The binder covers a largely acidic patch of a YdhG-like domain-containing protein from Arthrobacter. The patch is built mostly from loops and strand ends, with basic side chains along one edge and the C-terminal helix nearby. The binder is an antibody Fv, numbered sequentially along each chain. Its residues are always marked heavy or light, and all others belong to the target. Every structure and change in binding here comes from computation, not experiment.

Target sequence: MADTIDEYIGALDEGLKEAAAKARRVIDAGLPEAESRMWHGHPVWFLDGEPVALLKAYSKYVTFGLWKGQQIKDPSGKLEAGSRRMASVKLASEQYVDEQLFADWLRQARELEQES

Starting Fv: VH: DVQLQESGPSLVKPSQTLSLTCSVTGDSITNGRWSWIRKFPGNRLEYMGYVNYEGYIYYNPSLKSRISITRDTSKNQYYLDLNSVTTEDTATYYCANGPQAYWGQGTLVTVSA VL: DIVLTQSPATLSVTPGNSVSLSCRASQSIKLALHWYQQKSHESPRLLIKAAKILASGIPSRFSGSGSGTDFTLSINSVETEDFGMYFCQQSFRGPRTFGGGTKLEIK

The two are predicted to dock like this:
Amino acid sequence: MADTIDEYIGALDEGLKEAAAKARRVIDAGLPEAESRMWHGHPVWFLDGEPVALLKAYSKYVTFGLWKGQQIKDPSGKLEAGSRRMASVKLASEQYVDEQLFADWLRQARELEQES
Amino acid sequence: DVQLQESGPSLVKPSQTLSLTCSVTGDSITNGRWSWIRKFPGNRLEYMGYVNYEGYIYYNPSLKSRISITRDTSKNQYYLDLNSVTTEDTATYYCANGPQAYWGQGTLVTVSA
Amino acid sequence: DIVLTQSPATLSVTPGNSVSLSCRASQSIKLALHWYQQKSHESPRLLIKAAKILASGIPSRFSGSGSGTDFTLSINSVETEDFGMYFCQQSFRGPRTFGGGTKLEIK
Repeated sequence: MADTIDEYIGALDEGLKEAAAKARRVIDAGLPEAESRMWHGHPVWFLDGEPVALLKAYSKYVTFGLWKGQQIKDPSGKLEAGSRRMASVKLASEQYVDEQLFADWLRQARELEQES
Repeated sequence: DVQLQESGPSLVKPSQTLSLTCSVTGDSITNGRWSWIRKFPGNRLEYMGYVNYEGYIYYNPSLKSRISITRDTSKNQYYLDLNSVTTEDTATYYCANGPQAYWGQGTLVTVSA
Repeated sequence: DIVLTQSPATLSVTPGNSVSLSCRASQSIKLALHWYQQKSHESPRLLIKAAKILASGIPSRFSGSGSGTDFTLSINSVETEDFGMYFCQQSFRGPRTFGGGTKLEIK
């Protein structure tokens, strides 16, 4: 069982490892004041104690999720609505990590937390 | 504009429960995070806990055995109960909204026999 | 718990001069540091969020800097309405904690 985000990502299969590592770097840059740690068995980013973003690996993809993702303006349509207020995107490989698009989603998520 | 107003007794006897209400206008308490903070004599501030937009509650571990925060979304109010108070709980109690820091005016609660 | 140490405890200044207030964290809190002002008989008011972002409605003579463990609140050309208490607060890791405050007073 992985105790750190580095261990979690390092244990993934090669293609998913690269996707998760790139996504992790984009999330770290977009939430520069966040505490990041393992929570419920996968990486989570917290702002002011509230969960904001997650990465979770499955057999064929890594999910990048946002707790308030349904409140994010996403003209690309790539954020898929989940339960409650969440939305996510599935990253089958490193090429699915759209740095500019994800940075914009994270900017909005960060602003939502600073305004609440 | 968001406004917060604390209400409750100003004097509580030791061993009793301190109970306060925060009444919120200008926004729904189902948006954002709603906190209780107290300021002791001598200007020391303590973050007591919060209830967030989903109803998730956080308590400062130093108070965990004694504190309860609840809300009533139909009244747009949230509440603080602090059990088994002592004179060391004498403080000005504030309700506050998130990092944008709308604060109530504060209410002094004195714990005295 | 993350301890925030503010210095100095009291700072006397003549209006028009500039000052800097220090807040030091016992461990890294990245940018999760906020500054509040509290004047006599008033509620605290947010000045700076996330170490460096000026809160809405706050005059531009206030600014924040720093990251990690060392943070500074600067007031350029102090005005008479600026006298009062200044507190830092961290939100990086629970429990959220406050510094002991700096009293800014007229010289």

## Candidate 1: heavy 52

The first substitution is heavy asparagine 52 to tyrosine, in CDR-H2. The asparagine lies against the target's Glu50 and hydrogen bonds to it. The variant is predicted to bind far worse than the starting design. It cannot be placed reliably on the target, but a plausible reading is that the ring is too large for a site that suits a short hydrogen-bond donor.

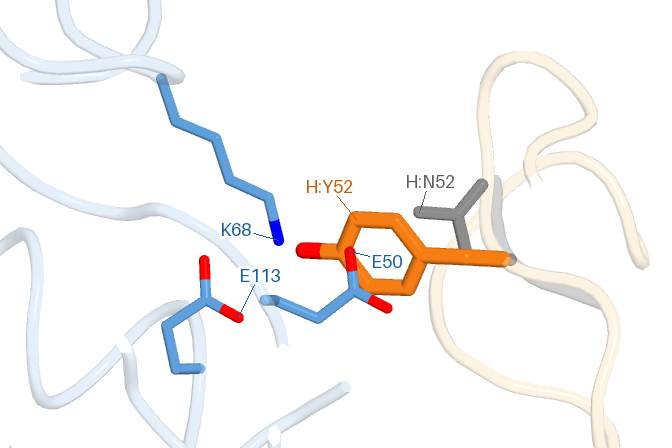
Heavy asparagine 52 (old side chain, gray) to tyrosine (new, orange), overlaid on the earlier pose, with target Glu50, Lys68 and Glu113 in blue. Throughout, dashed lines are the polar contacts of just the one model drawn; the text counts only contacts that most of the models share.

## Candidate 2: heavy 52 and 53

Heavy asparagine 52, the partner of Glu50, goes to aspartate, and heavy tyrosine 53, which rests against Lys68 and Arg85, goes to leucine. With both in place, the modelled binder falls far short of the current lead, still the starting design. No dependable pose emerges. Aspartate could repel Glu50, though the leucine may share the blame.

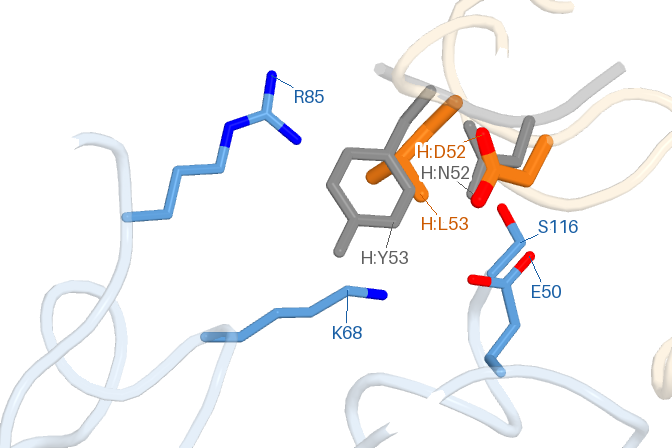
Heavy asparagine 52 to aspartate and tyrosine 53 to leucine, with target Glu50, Lys68, Arg85 and Ser116.

## Candidate 3: light 31

In CDR-L1, light leucine 31 to phenylalanine replaces a side chain that sits on Pro32 and Glu33. The predicted effect is weaker binding. The pose is uncertain, so I can only suspect that a rigid ring fits this loop less well.

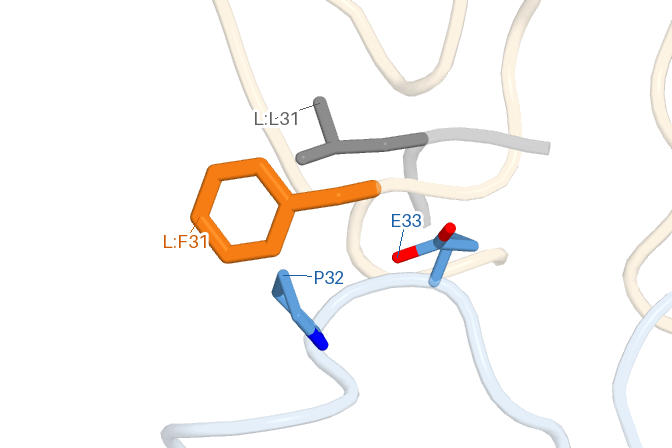
Light leucine 31 to phenylalanine, with target Pro32 and Glu33.

## Candidate 4: light 53 and 92

Light isoleucine 53 to serine comes with light phenylalanine 92 to asparagine. The isoleucine grazes Arg110 and Gln114, while the phenylalanine covers Ala34 and Glu35. Computed binding is much weaker than for the current lead, with no trustworthy placement. Both substitutions remove nonpolar surface, and the loss at light 92 probably matters more, given its closer contact.

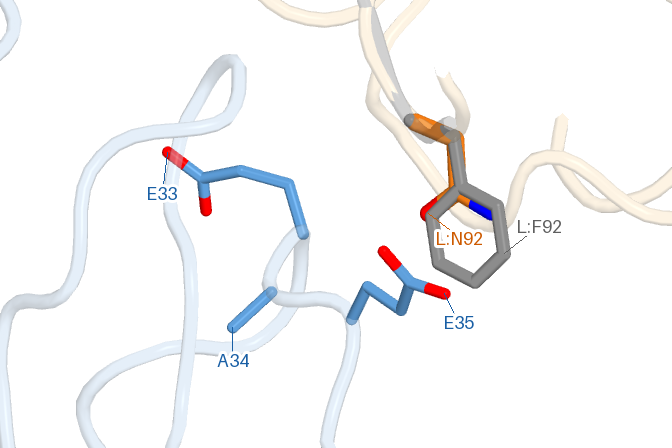
Light phenylalanine 92 to asparagine, overlaid on the earlier pose, with target Glu33, Ala34 and Glu35.

## Candidate 5: heavy 52 and 56

Heavy asparagine 52 and heavy tyrosine 56 both go to lysine. The first hydrogen bonds to Glu50, and the second only brushes it. Together they make for a far worse predicted binder, again without a settled pose. Positive charge near a glutamate is apparently not enough. All three replacements of heavy Asn52 have fared badly, suggesting that its geometry matters, although only the tyrosine was tested alone.

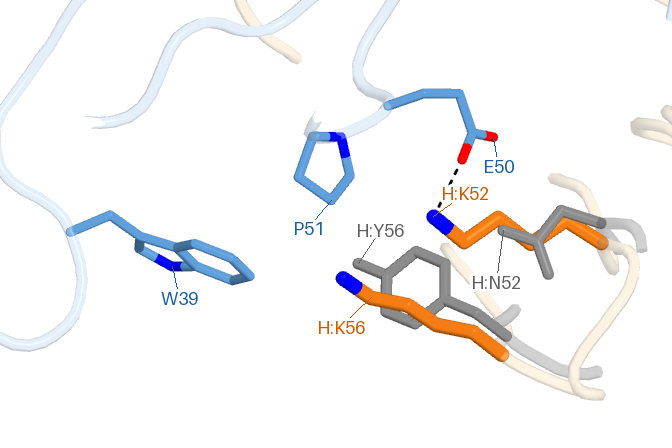
Heavy asparagine 52 and tyrosine 56 to lysine, with target Trp39, Glu50 and Pro51.

## Candidate 6: heavy 53 and light 96

This candidate combines heavy tyrosine 53 to glutamate with light arginine 96 to lysine. The tyrosine leans on Lys68 and Arg85. The arginine, in CDR-L3, forms a salt bridge with Asp48 and hydrogen bonds to its backbone. In the prediction the pair helps greatly, and this becomes the current lead.

Heavy Glu53 now forms salt bridges with Lys68 and Arg85, a natural match for that basic edge. Light Lys96 keeps the bridge to Asp48 without the backbone bond. Heavy Arg33 also rearranges, giving up its Glu50 bridge and Asp48 backbone bond to engage both the side chain and backbone of Glu113. This candidate alone cannot divide the credit.

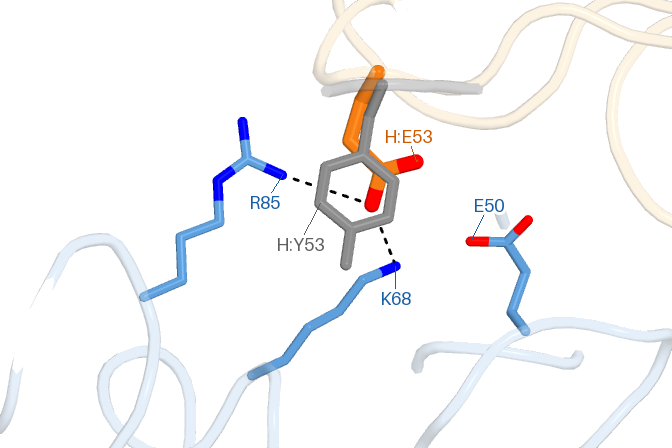
Heavy tyrosine 53 to glutamate, with target Glu50, Lys68 and Arg85.

## Candidate 7: heavy 99

Heavy proline 99 to leucine alters a CDR-H3 residue that rests on Gln114. The modelled interface binds better, and the leucine is carried forward. It makes only glancing contact with Asp48, Gln114 and Ser116, but heavy Arg33 gains a hydrogen bond to Ser116 and heavy Asn52 settles against Glu50. The benefit may be indirect, with the loss of proline letting the loops adjust.

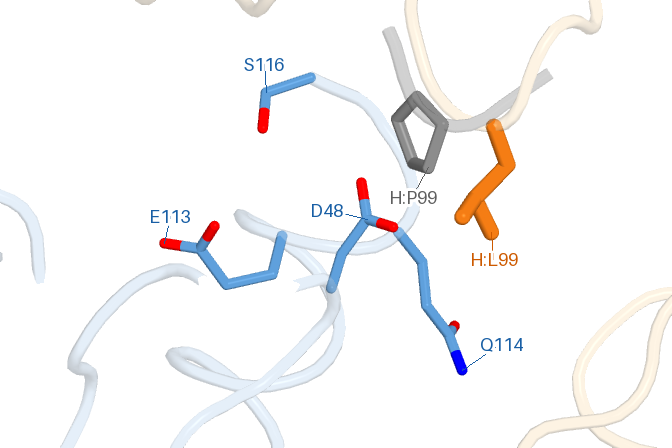
Heavy proline 99 to leucine, with target Asp48, Glu113, Gln114 and Ser116.

## Candidate 8: light 96

Light lysine 96 to arginine restores the original partner of Asp48, in place of the lysine that bridges to it. With arginine back, the binder is predicted to underperform the current lead. The salt bridge survives, but heavy Arg33 loses its bond to Ser116 and moves away from Lys68. Lysine therefore seems to contribute in its own right, perhaps because its smaller tip leaves heavy Arg33 better placed.

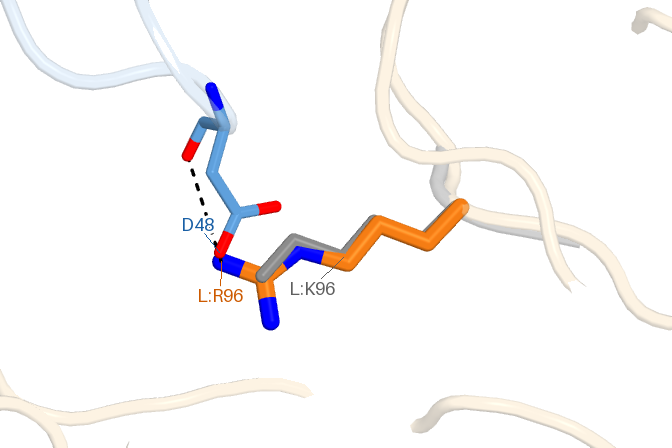
Light lysine 96 to arginine, with target Asp48.

## Candidate 9: heavy 100 and light 94

Heavy glutamine 100 to glycine is paired with light glycine 94 to glutamine. Neither original residue touches the target consistently. The expected effect is stronger binding, and both substitutions join the current lead. Light Gln94 now lies against Gly49, extending coverage of the Asp48 loop, while heavy Gly100 stays out of contact. The new contact is the visible explanation, but added flexibility in CDR-H3 could also contribute.

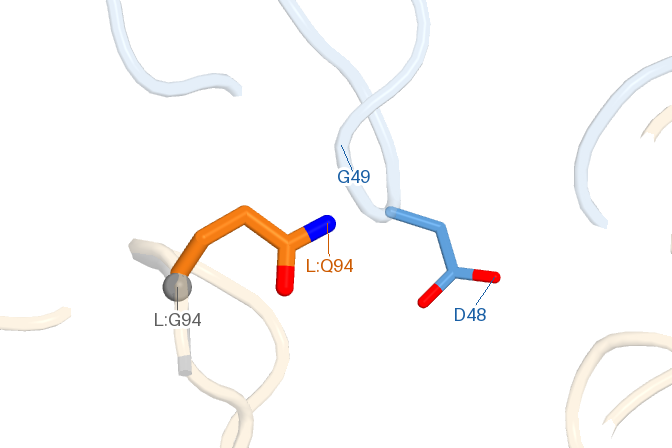
Light glycine 94 to glutamine, with target Asp48 and Gly49.

## Candidate 10: heavy 32 and 98

Heavy glycine 32 goes to leucine and heavy glycine 98 to glutamate. Both glycines skim Ser116, and the second also skims Asp48. Computed binding is greatly weakened relative to the current lead. The leucine settles on Ser116, while the glutamate presses its negative charge against Asp48, and heavy Arg33 loses its salt bridge there. Repulsion at this central aspartate is the likeliest cause.

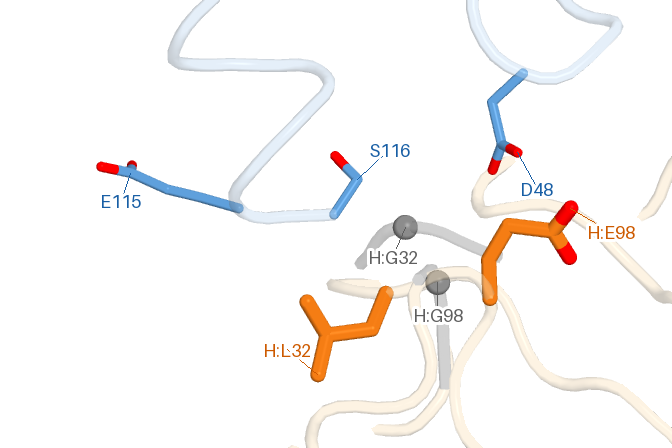
Heavy glycine 98 to glutamate and glycine 32 to leucine, with target Asp48, Glu115 and Ser116.

## Candidate 11: heavy 33

Heavy arginine 33 to tyrosine replaces a busy CDR-H1 residue, which bridges Asp48 and Glu113, lies against Glu50 and hydrogen bonds to Ser116. The substitution makes for a worse predicted binder. Tyrosine hydrogen bonds to Asp48 but loses the other partners. Light Lys96 also loses its bridge to Asp48, and heavy Glu54 its bridge to Arg85. A few contacts gained elsewhere apparently cannot replace a cation spanning two acids.

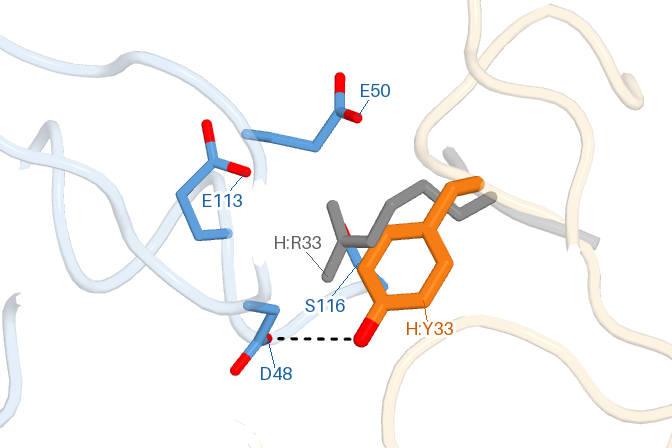
Heavy arginine 33 to tyrosine, with target Asp48, Glu50, Glu113 and Ser116.

## Candidate 12: light 53

Light isoleucine 53 to leucine changes the CDR-L2 residue that grazes Arg110 and Gln114. It seems to do essentially nothing to predicted binding, and the current lead stands. Leucine makes the same faint contacts, as one might expect of an isomer at the rim.

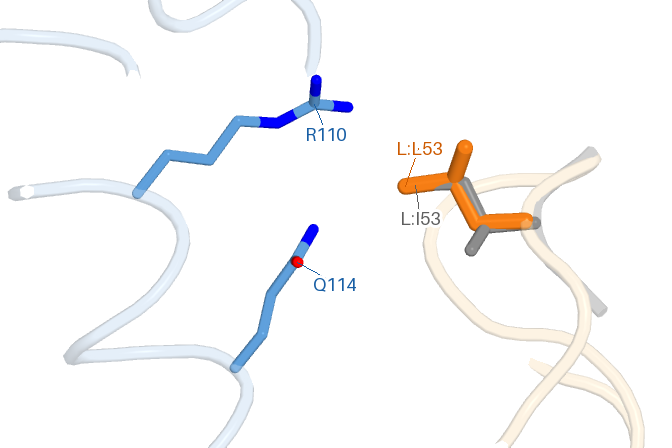
Light isoleucine 53 to leucine, with target Arg110 and Gln114.

## Candidate 13: light 30

Light lysine 30, which hydrogen bonds to the backbone of Ala34, goes to threonine. This variant binds worse in the model. Threonine bonds to the backbone of Glu33 instead, so the number of hydrogen bonds does not explain the drop. The reach of lysine, or its charge beside an acidic loop, may be what counts.

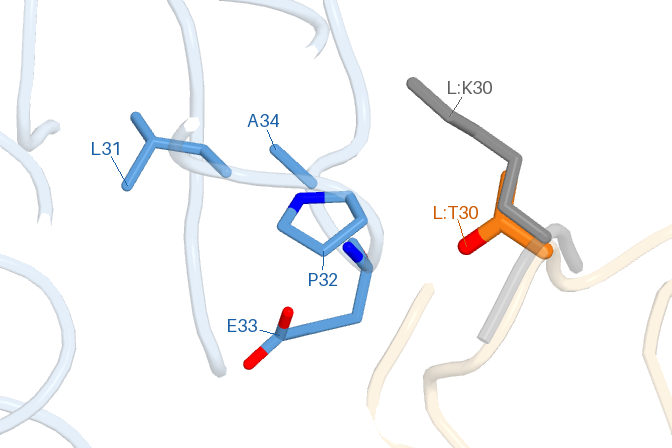
Light lysine 30 to threonine, with target Leu31, Pro32, Glu33 and Ala34.

## Candidate 14: heavy 32 and light 92

Heavy glycine 32, at the edge of Ser116, and light phenylalanine 92, over Ala34 and Glu35, both go to leucine. The binder is predicted to roughly match the current lead, and neither substitution is kept. Heavy Leu32 rests on Ser116, with which heavy Arg33 gains a backbone hydrogen bond, while light Leu92 holds Glu35 but loses Ala34. Gains and losses may cancel. Since heavy Leu32 is tolerated here, the glutamate looks more responsible for the result of candidate 10.

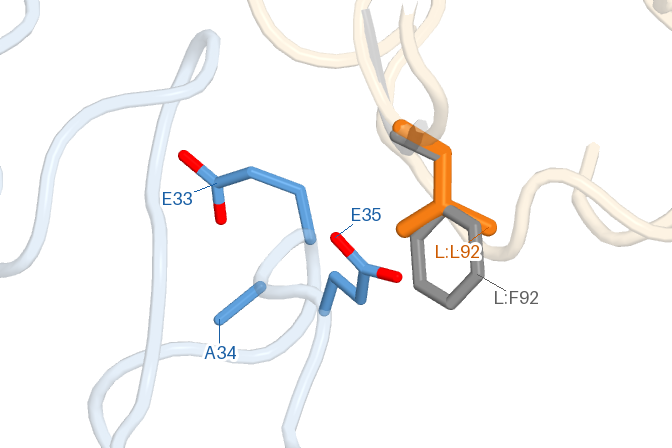
Light phenylalanine 92 to leucine, with target Glu33, Ala34 and Glu35.

## Candidate 15: light 96

Light lysine 96 to phenylalanine puts a ring in place of the cation paired with Asp48. Binding is predicted to become much weaker. The ring still touches Asp48, and light Ser91 adds a hydrogen bond there, but the salt bridge is gone and heavy Arg33 lets go of Glu113. Taken with the arginine result, this suggests that the position needs positive charge, preferably from lysine.

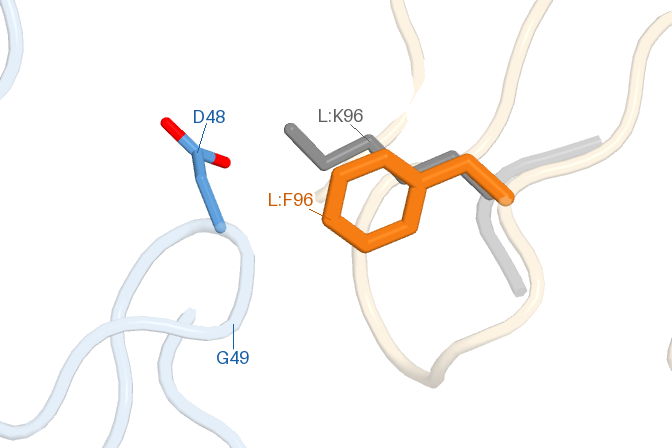
Light lysine 96 to phenylalanine, with target Asp48 and Gly49.

## Candidate 16: heavy 56 and 98

Heavy tyrosine 56 to glutamine accompanies heavy glycine 98 to arginine. The tyrosine brushes Glu50, and the glycine skims Asp48 and Ser116. Modelled binding falls far below that of the current lead. Heavy Gln56 makes no lasting contact. Heavy Arg98 bridges to Glu113, but it comes close to Lys68 and takes over the Glu113 backbone bond from heavy Arg33.

Both charges at heavy 98 have now accompanied large losses, which hints that space there is tight. Neither was tested alone, however, and both candidates lacking heavy Tyr56 also fared badly.

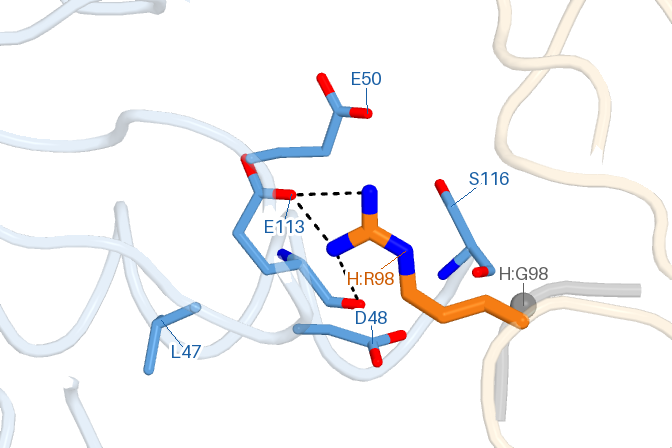
Heavy glycine 98 to arginine, with target Leu47, Asp48, Glu50, Glu113 and Ser116.

## What the target wants

The best design is candidate 9, which has a confidently modelled interface and is predicted to bind far better than the start. It carries heavy tyrosine 53 to glutamate, proline 99 to leucine and glutamine 100 to glycine, with light glycine 94 to glutamine and arginine 96 to lysine.

Final Fv: VH: DVQLQESGPSLVKPSQTLSLTCSVTGDSITNGRWSWIRKFPGNRLEYMGYVNEEGYIYYNPSLKSRISITRDTSKNQYYLDLNSVTTEDTATYYCANGLGAYWGQGTLVTVSA VL: DIVLTQSPATLSVTPGNSVSLSCRASQSIKLALHWYQQKSHESPRLLIKAAKILASGIPSRFSGSGSGTDFTLSINSVETEDFGMYFCQQSFRQPKTFGGGTKLEIK

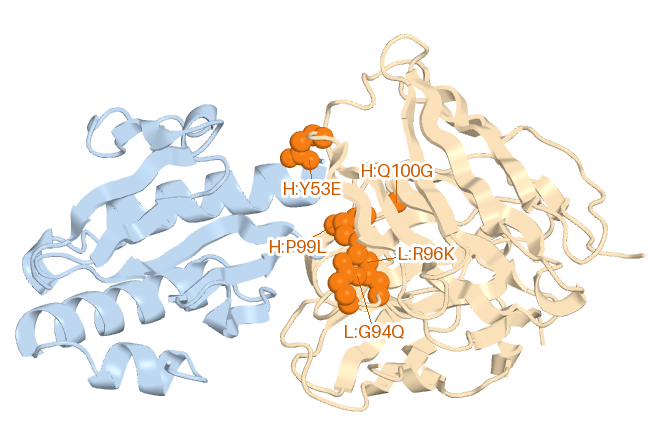
The final complex, with the target pale blue, the binder pale orange and the side chains that differ from the start as orange spheres.

The predictions favor charge matched locally. At the acidic center, Asp48 takes two cations, light Lys96 and heavy Arg33, with the arginine also reaching Glu113 and Ser116. Glu50 takes neutral hydrogen-bond donors, heavy Asn52 and Tyr50. The basic edge of Lys68, Arg84 and Arg85 pairs with glutamates at heavy 53 and 54.

Along Pro32 to Glu35, the models favor lysine at light 30, leucine at light 31 and a sizeable nonpolar residue at light 92, with light Arg93 bridging to Glu35. Heavy Leu99 against Gln114 and light Gln94 against Gly49 round out the interface. Heavy Tyr50, heavy Glu54 and light Arg93 were never varied, so their roles rest on the structures alone.

The predictions argue against replacing heavy Asn52, trading either central cation for an aromatic ring, or putting a charged side chain in place of heavy Gly98, where even a new salt bridge can come at the expense of contacts already in place.